Our target is a DUF1844 domain-containing protein from the Terrabacteria group: MTMADNEPQEPHEQLADTVELLRWIIGVLGGSAWQNLGLIPNPATKKVARNLDDARLAIDAAASLIEHLKPRVDETERRELDTLLANLRLNFVEQQAKSEQPG

And we start from this 80-residue minibinder: SPLTLLEKYARAAAELIAIAASPIDDVEELKRRMREVVRKYFGELGEELLDSYARPAEGFSPRLFKIQIPGFIYVLSKLV

This is the structural model for those sequences.
Amino acid sequence: MTMADNEPQEPHEQLADTVELLRWIIGVLGGSAWQNLGLIPNPATKKVARNLDDARLAIDAAASLIEHLKPRVDETERRELDTLLANLRLNFVEQQAKSEQPG
Amino acid sequence: SPLTLLEKYARAAAELIAIAASPIDDVEELKRRMREVVRKYFGELGEELLDSYARPAEGFSPRLFKIQIPGFIYVLSKLV
Repeated sequence: MTMADNEPQEPHEQLADTVELLRWIIGVLGGSAWQNLGLIPNPATKKVARNLDDARLAIDAAASLIEHLKPRVDETERRELDTLLANLRLNFVEQQAKSEQPG
Repeated sequence: SPLTLLEKYARAAAELIAIAASPIDDVEELKRRMREVVRKYFGELGEELLDSYARPAEGFSPRLFKIQIPGFIYVLSKLV
């Protein structure tokens, strides 16, 4: 047996930095999505920055990253990630309906 | 001595990153610590922003709430 045949480090430990990075990026995409959904008014101007195309892009990107993260986390975190994504998608549909109301 | 808006943001972001990396395991304590930070640098405007951002996270676990702190840091940058 060569040293190359040694059992590799536990995959969870080797991916810890990347797993944390994915959590960070998912969080940033979530923040972008919430803001682009028009749910976070600028407190100084009281204006919302609704941009549903950008919100959809952020949500879809977060969903992709969540799919990569789910096999590497415990069942509790998987359910929480599903909840986050479901909440983002529900709010997207609600804001889309509001934007399609006749002006 | 007055700080520029960018300097206020940089200091707030550093403190918020430390909160996200902390062992705190309670959402209300996380919110309280974040409120102290944004109040220090942005006053009532920062507190109002935090309240708006935390509303969709109602009921989240501390781990999931910590994941959203980088999102708040991003949202806070829009005040700069």

Let's walk across the site. Through its middle runs a target helix carrying Trp24, Gly27, Gly31 and Trp34, where the glycines leave low ground between large aromatic rings. On one side is a target loop with Ile40, Pro43 and Lys46. On the other, the target offers Leu84 and an acidic patch of Asp74, Glu77 and Glu80. The binder meets this surface mainly with its third and fourth helices and the loop joining them.

All structures and outcomes here are computed, not measured: changes in binding reflect how a structure prediction model scores each mutant's interface. We build each mutant from the best sequence so far, the working design, and compare it with that.

## Mutant 1: L64R

We begin on binder helix 4, where Leu64 rests against the target's Glu80 and Leu84. With L64R, the mutant is expected to be a far weaker binder, so we keep leucine. The model cannot place this mutant with confidence, which leaves no new contacts to inspect. Arginine might seem a natural partner for Glu80, but nonpolar contact with Leu84 probably matters more.

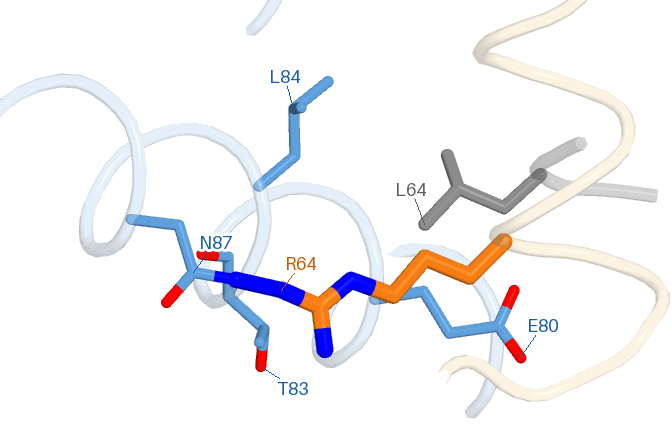
L64R beside target Glu80, Thr83, Leu84 and Asn87, with the old side chain in gray, the new one in orange and target residues in blue. Here and below, any dashes link polar atoms that lie close in one sampled model; some don't hold up in repeat predictions, and the text doesn't count them.

## Mutant 2: V75T

Further along that helix, Val75 touches the target's Gly31, Gln35 and Ile40, and V75T trades one of its methyl groups for a hydroxyl. The result is far inferior by the score, and valine stays. Threonine only grazes target Gly31, Ile40 and Pro43. Since the two side chains are so close in size, polarity is the likely problem.

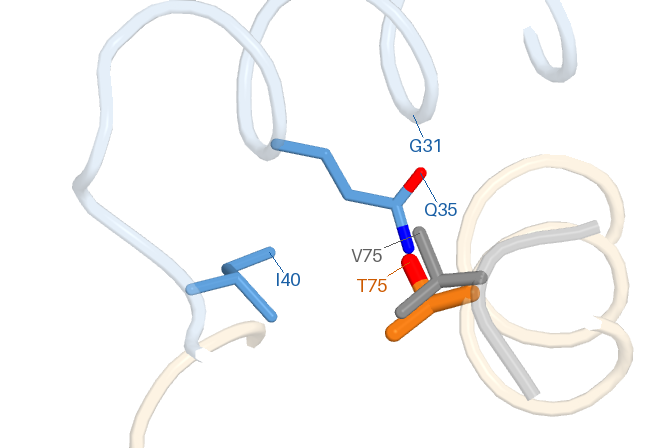
V75T with target Gly31, Gln35 and Ile40.

## Mutant 3: A10V, I67M and K78N

Now we make three swaps together: A10V, I67M and K78N. In the binder, Ala10 on helix 1 has no lasting target contact, while on helix 4, Ile67 meets target Arg23 and Lys78 brushes target Gln35. This mutant is expected to be a stronger binder, and it becomes the working design.

Val10 still makes no consistent contact. Met67 reaches target Ile26 and Leu81 as well as Arg23, and Asn78 hydrogen-bonds to Gln35. Binder Arg63 also adds a salt bridge to target Glu80, while binder Val75 loses Gln35. Both the nonpolar reach and the polar pairings could help, but we cannot credit any one swap.

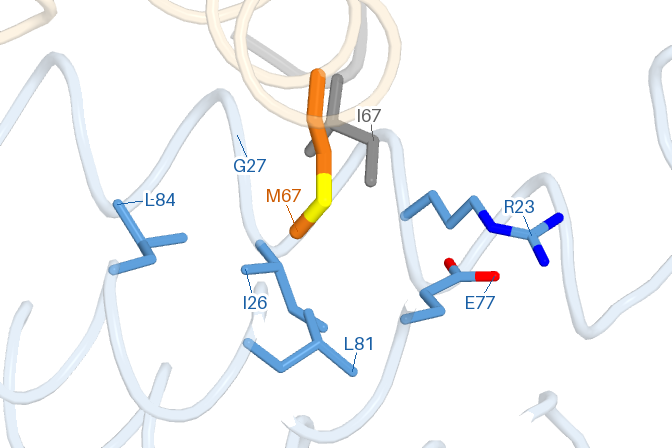
I67M among target residues including Arg23, Ile26 and Leu81.

## Mutant 4: S52L

On binder helix 3, Ser52 lightly touches the target's Ile40 and Pro41. The S52L swap proves inferior by the score, so we leave it behind. Leucine merely skims Pro41, and binder Leu64 loses target Leu84. The added bulk apparently finds no pocket to fill.

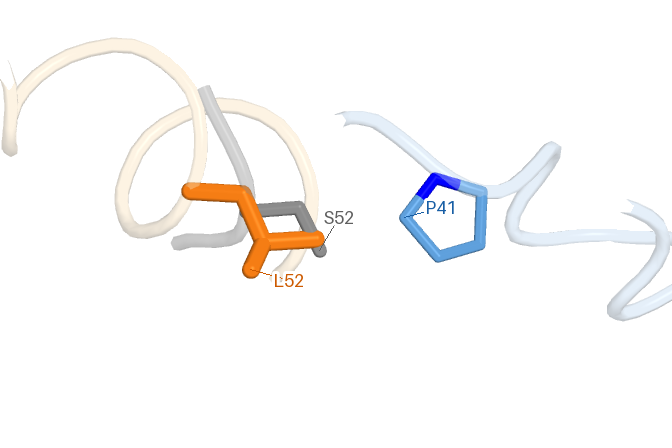
S52L next to target Pro41.

## Mutant 5: L45Y, R63T and P70Y

Here we combine L45Y on helix 3 with R63T and P70Y on helix 4. Binder Leu45 lies against target Pro43 and Ala44, Arg63 forms salt bridges across the acidic patch, and Pro70 sits on target Trp24. The prediction is a much weaker binder, and we keep none of the swaps.

Tyr45 meets target Pro43 and Lys46, while binder Glu48 loses both. Tyr70 touches target Arg23 and Trp24 and hydrogen-bonds to Glu20, but Thr63 makes only faint contact with target Glu77. The lost salt bridges are a plausible cost, though the three effects are entangled.

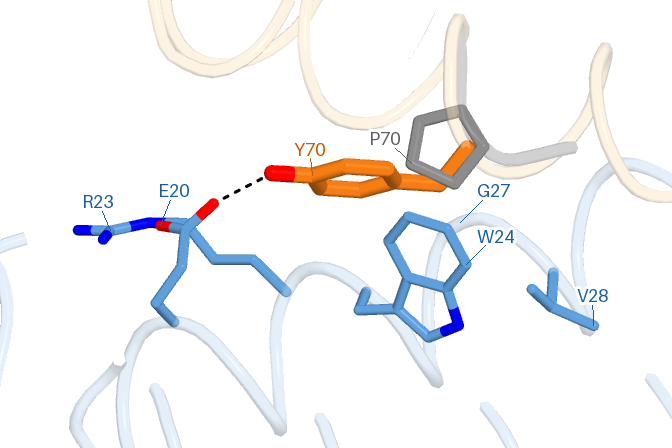
P70Y with target residues including Glu20, Arg23 and Trp24.

## Mutant 6: P70R

What if we change only the binder proline that sits on target Trp24? By the score, P70R is far inferior, and we drop it. Yet arginine keeps Trp24 and forms a salt bridge with target Glu20, and binder Ile73 now touches Trp24 too. The contacts don't explain the loss; perhaps proline's compact ring or its constraint on the backbone matters.

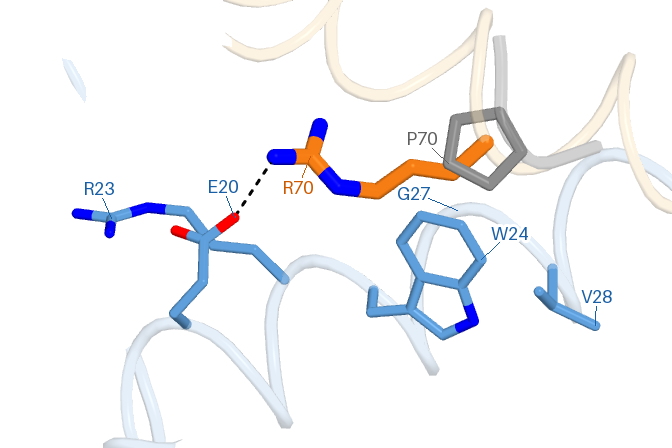
P70R near target Glu20, Arg23 and Trp24.

## Mutant 7: A57Q

We move to the binder's connecting loop for A57Q, where alanine has no regular partner on the target. This mutant is superior by the score, and we carry it forward. Gln57 lies against target Trp34, while binder Ser61 and Gln68 gain packing against target Glu80 and Leu84, respectively. The longer side chain seems to reach a ring that alanine cannot, and may help seat the neighboring stretch.

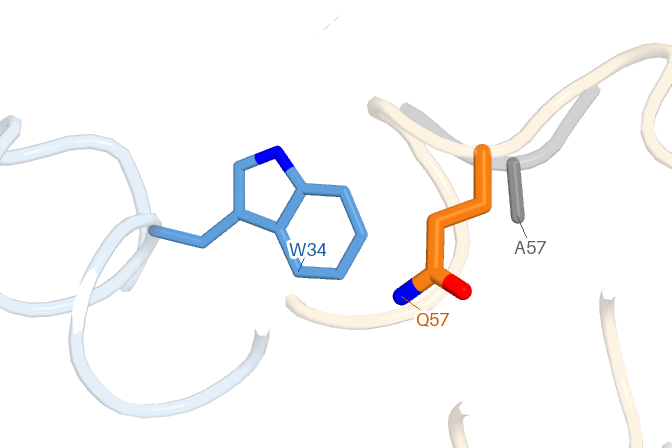
A57Q beside target Trp34.

## Mutant 8: P70Q

Back at binder Pro70, still resting on target Trp24, we try P70Q. We get what is expected to be a weaker binder, so proline remains. Glutamine touches target Trp24 and Gly27, and binder Gly71 makes a backbone hydrogen bond to Gly27, but binder Gln68 loses target Leu84. As with arginine, keeping Trp24 is not enough, which again suggests a role for proline's shape.

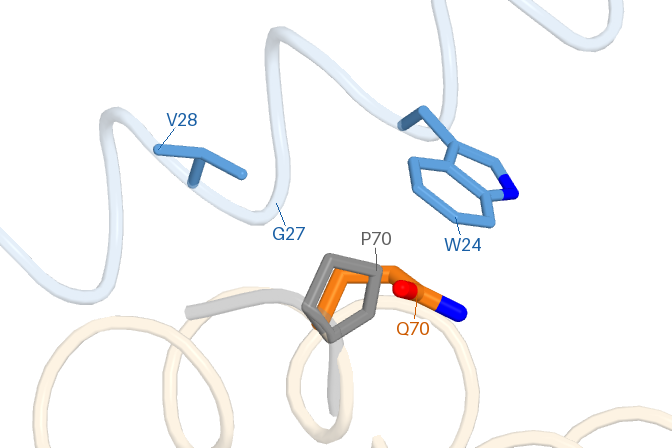
P70Q with target Trp24, Gly27 and Val28.

## Mutant 9: R63P, Q68W and Y74N

R63P, Q68W and Y74N all fall on binder helix 4. Beforehand, Arg63 pairs with the acidic patch, Gln68 touches target Leu84, and Tyr74 covers target Val28 and Ser32. Together the swaps are far inferior by the score, and the working design stands.

Trp68 spans target Gly30, Trp34 and Leu84, but Pro63 and Asn74 hardly reach the target, and binder Tyr53 and Gln57 both lose Trp34. Missing salt bridges, lost aromatic cover or crowding by tryptophan could each contribute.

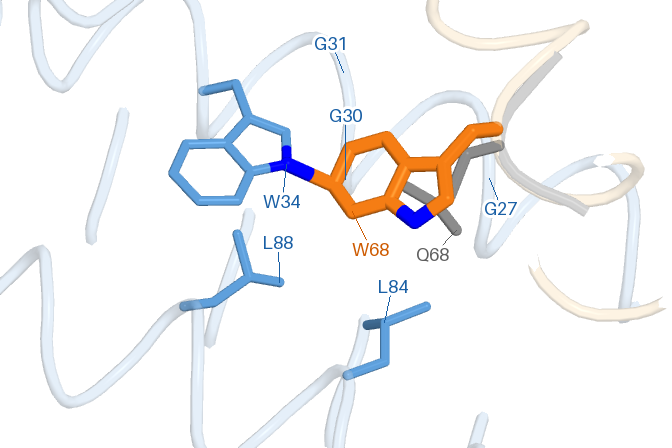
Q68W among target residues including Gly30, Trp34 and Leu84.

## Mutant 10: E48Y

Glu48, on binder helix 3, touches target Pro43 and forms a salt bridge with target Lys46. E48Y is expected to give a weaker binder, and we keep glutamate. Tyrosine contacts target Pro41 instead, and binder Leu45 loses target Pro43 and Ala44. Other contacts form along that target loop, but they apparently don't make up for the charge pair and the original packing.

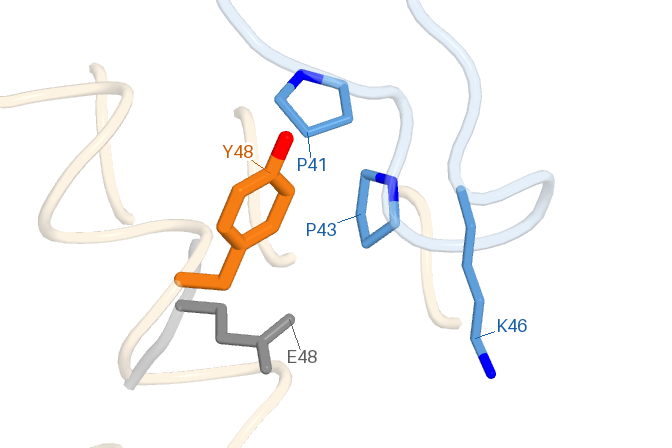
E48Y beside target Pro41, Pro43 and Lys46.

## Mutant 11: M67Y, Q68V and N78A

Next come M67Y, Q68V and N78A. Binder Met67 contacts target Arg23, Ile26 and Leu81, Gln68 meets target Leu84, and Asn78 hydrogen-bonds to target Gln35. The score is about level, so we don't adopt them.

Tyr67 keeps methionine's partners and adds a hydrogen bond to target Glu77, and Val68 touches target Trp34 and Leu84. Against that, Ala78 gives up the Gln35 bond, and binder Arg63 loses its bridge to target Glu80. Gains and losses may simply cancel.

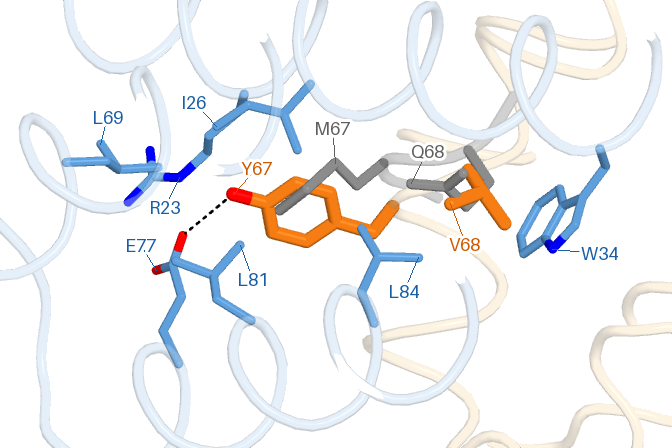
M67Y and Q68V with target residues including Arg23, Trp34, Glu77 and Leu84.

## Mutant 12: Y53W

Tyr53 on binder helix 3 nestles against the target's Gly31, Trp34 and Ile40, and Y53W enlarges its ring. Predicted binding is essentially unchanged, and tyrosine stays. Tryptophan retains only Ile40, but binder Val75 also picks up Ile40, and binder Gly71 forms a backbone hydrogen bond with target Gly27. The interface seems able to adjust around a larger aromatic group.

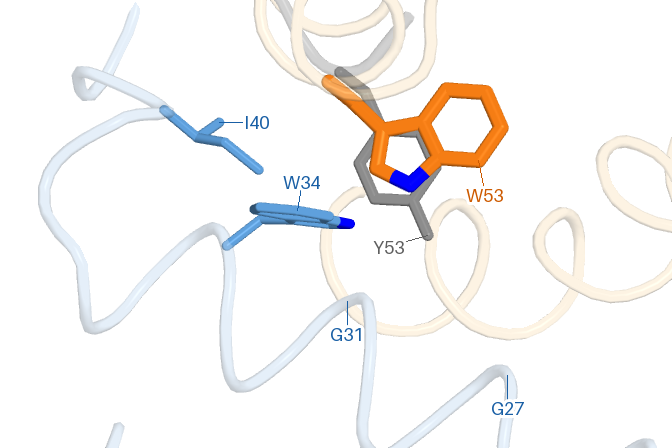
Y53W with target Gly27, Gly31, Trp34 and Ile40.

## Mutant 13: V75I

In the working design, Val75 touches target Gly31, and V75I lengthens it by one carbon. This mutant comes out inferior by the score and is set aside. Isoleucine reaches target Gln35 and Ile40 as well as Gly31, so lost contact is not the explanation. Taken with threonine, it suggests a spot that needs something both small and nonpolar.

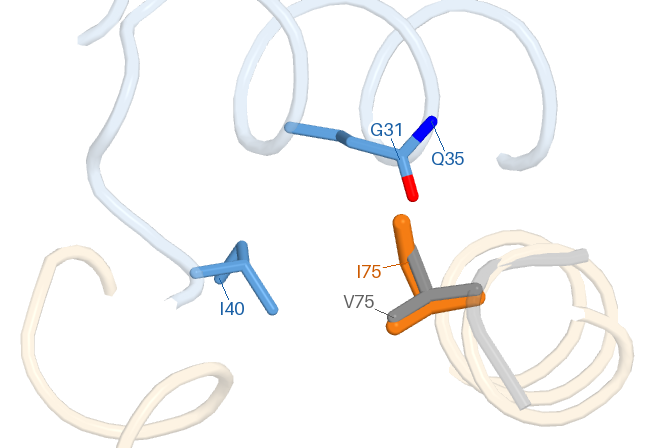
V75I beside target Gly31, Gln35 and Ile40.

## Mutant 14: Q68M

Binder Gln68 leans on target Leu84, and Q68M replaces it with a nonpolar side chain of similar length. The mutant is expected to be a stronger binder and takes over as the working design. Met68 keeps Leu84 and extends to target Gly27, Gly30 and Trp34, although binder Val75 loses target Gly31. A flexible, unbranched side chain probably suits the shallow space over those glycines.

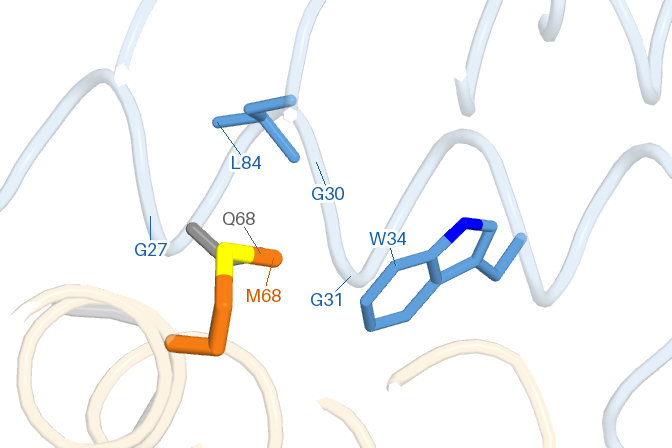
Q68M with target Gly27, Gly30, Gly31, Trp34 and Leu84.

## Mutant 15: Y53F

Y53F removes the hydroxyl from binder Tyr53, which still meets target Gly31, Trp34 and Ile40. The mutant is neither superior nor inferior by the score, so we stay with tyrosine. Phenylalanine keeps the same partners, suggesting that the hydroxyl contributes little.

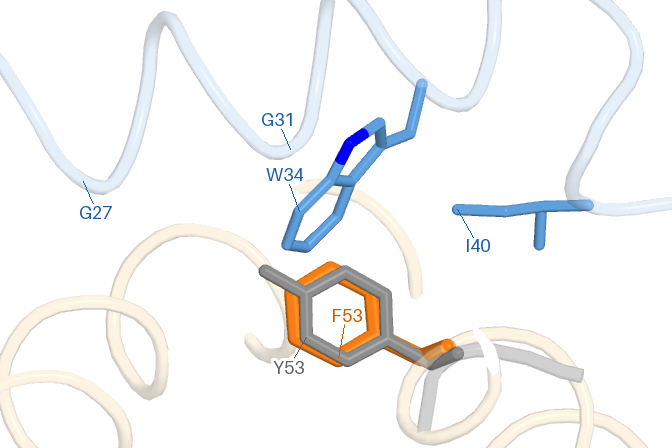
Y53F near target Gly27, Gly31, Trp34 and Ile40.

## Mutant 16: P56V

In the binder loop, Pro56 touches target Trp34, and its backbone hydrogen-bonds to target Asn87. With P56V we expect a binder of about equal strength, and the working design is unchanged. Valine preserves both interactions and adds target Leu39 and Ile40, while binder Leu49 also gains Ile40. The contacts don't tell us why the extra packing earns nothing.

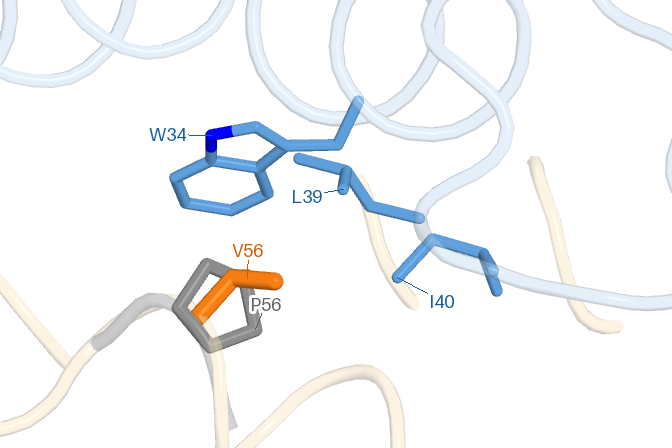
P56V beside target Trp34, Leu39 and Ile40.

## Mutant 17: P56R

P56R puts a charge in place of that same proline, with its contacts to target Trp34 and Asn87. Again the score holds roughly steady, and we retain proline. Arginine lies along target Trp34 and Leu39 without the backbone bond, and binder Tyr53 and Gln57 lose Trp34. This loop position appears tolerant, even when nearby contacts shift.

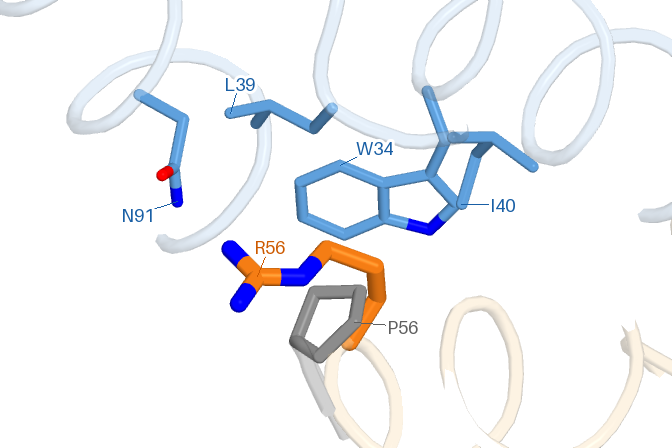
P56R with target Trp34, Leu39, Ile40 and Asn91.

## Mutant 18: Y53Q

With Y53Q, we remove the ring that binder Tyr53 sets against target Gly31, Trp34 and Ile40. A weaker binder is expected, so the swap is not kept. Glutamine holds Trp34 and Ile40 but not Gly31. Nearby, binder Leu45 leaves target Pro43 and Ala44, and binder Glu48 loses its bridge to target Lys46. Since phenylalanine and tryptophan are both tolerated, an aromatic ring here may help position helix 3.

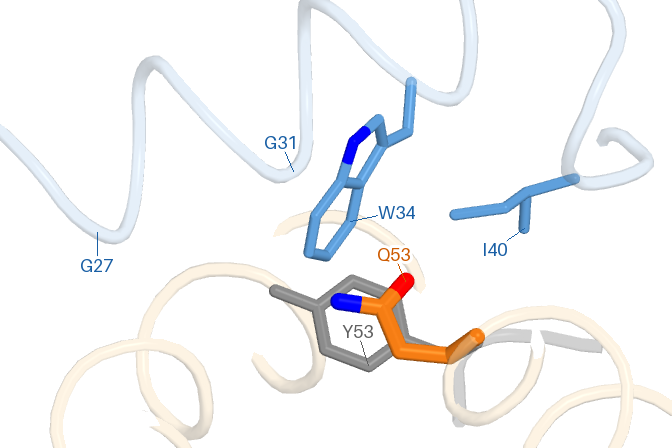
Y53Q among target Gly27, Gly31, Trp34 and Ile40.

## What the predictions favor

Our best design is mutant 14, which carries A10V, A57Q, I67M, Q68M and K78N: SPLTLLEKYVRAAAELIAIAASPIDDVEELKRRMREVVRKYFGELGEELLDSYARPQEGFSPRLFKMMIPGFIYVLSNLV

It is expected to be a far stronger binder than the starting design, and its interface is modelled with confidence.

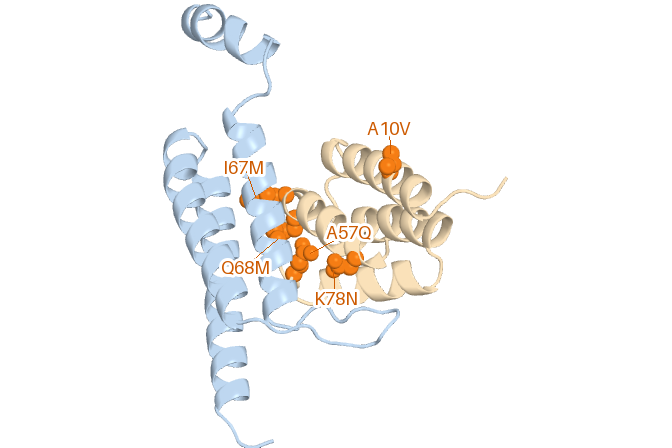
The whole final complex, with the target in pale blue, the binder in pale orange and the side chains that differ from the start as orange spheres.

So what does this target want? At the center, the predictions favor covering its Trp34 and nearby glycines, using methionine at binder position 68, glutamine at 57 and an aromatic ring at 53. The first two are the swaps that help on their own. Binder Met67 and Asn78 add contacts on either flank, though their benefit appears only as part of a group.

Around that center, the predictions favor binder Leu64 against target Leu84, binder Pro70 on target Trp24, a small nonpolar valine at binder position 75, and binder Glu48 opposite target Lys46. Binder Arg63 at the acidic patch and Tyr74 over target Val28 also look worth keeping, although neither is tested alone. Binder position 56 allows more freedom.

As for what to avoid in the binder, the predictions argue against arginine at 64, long replacements for Pro70, polarity or extra bulk at 75, leucine at 52, and losing the ring at 53 or the acid at 48. They favor side chains whose size and chemistry fit the local surface over those that simply touch more of it.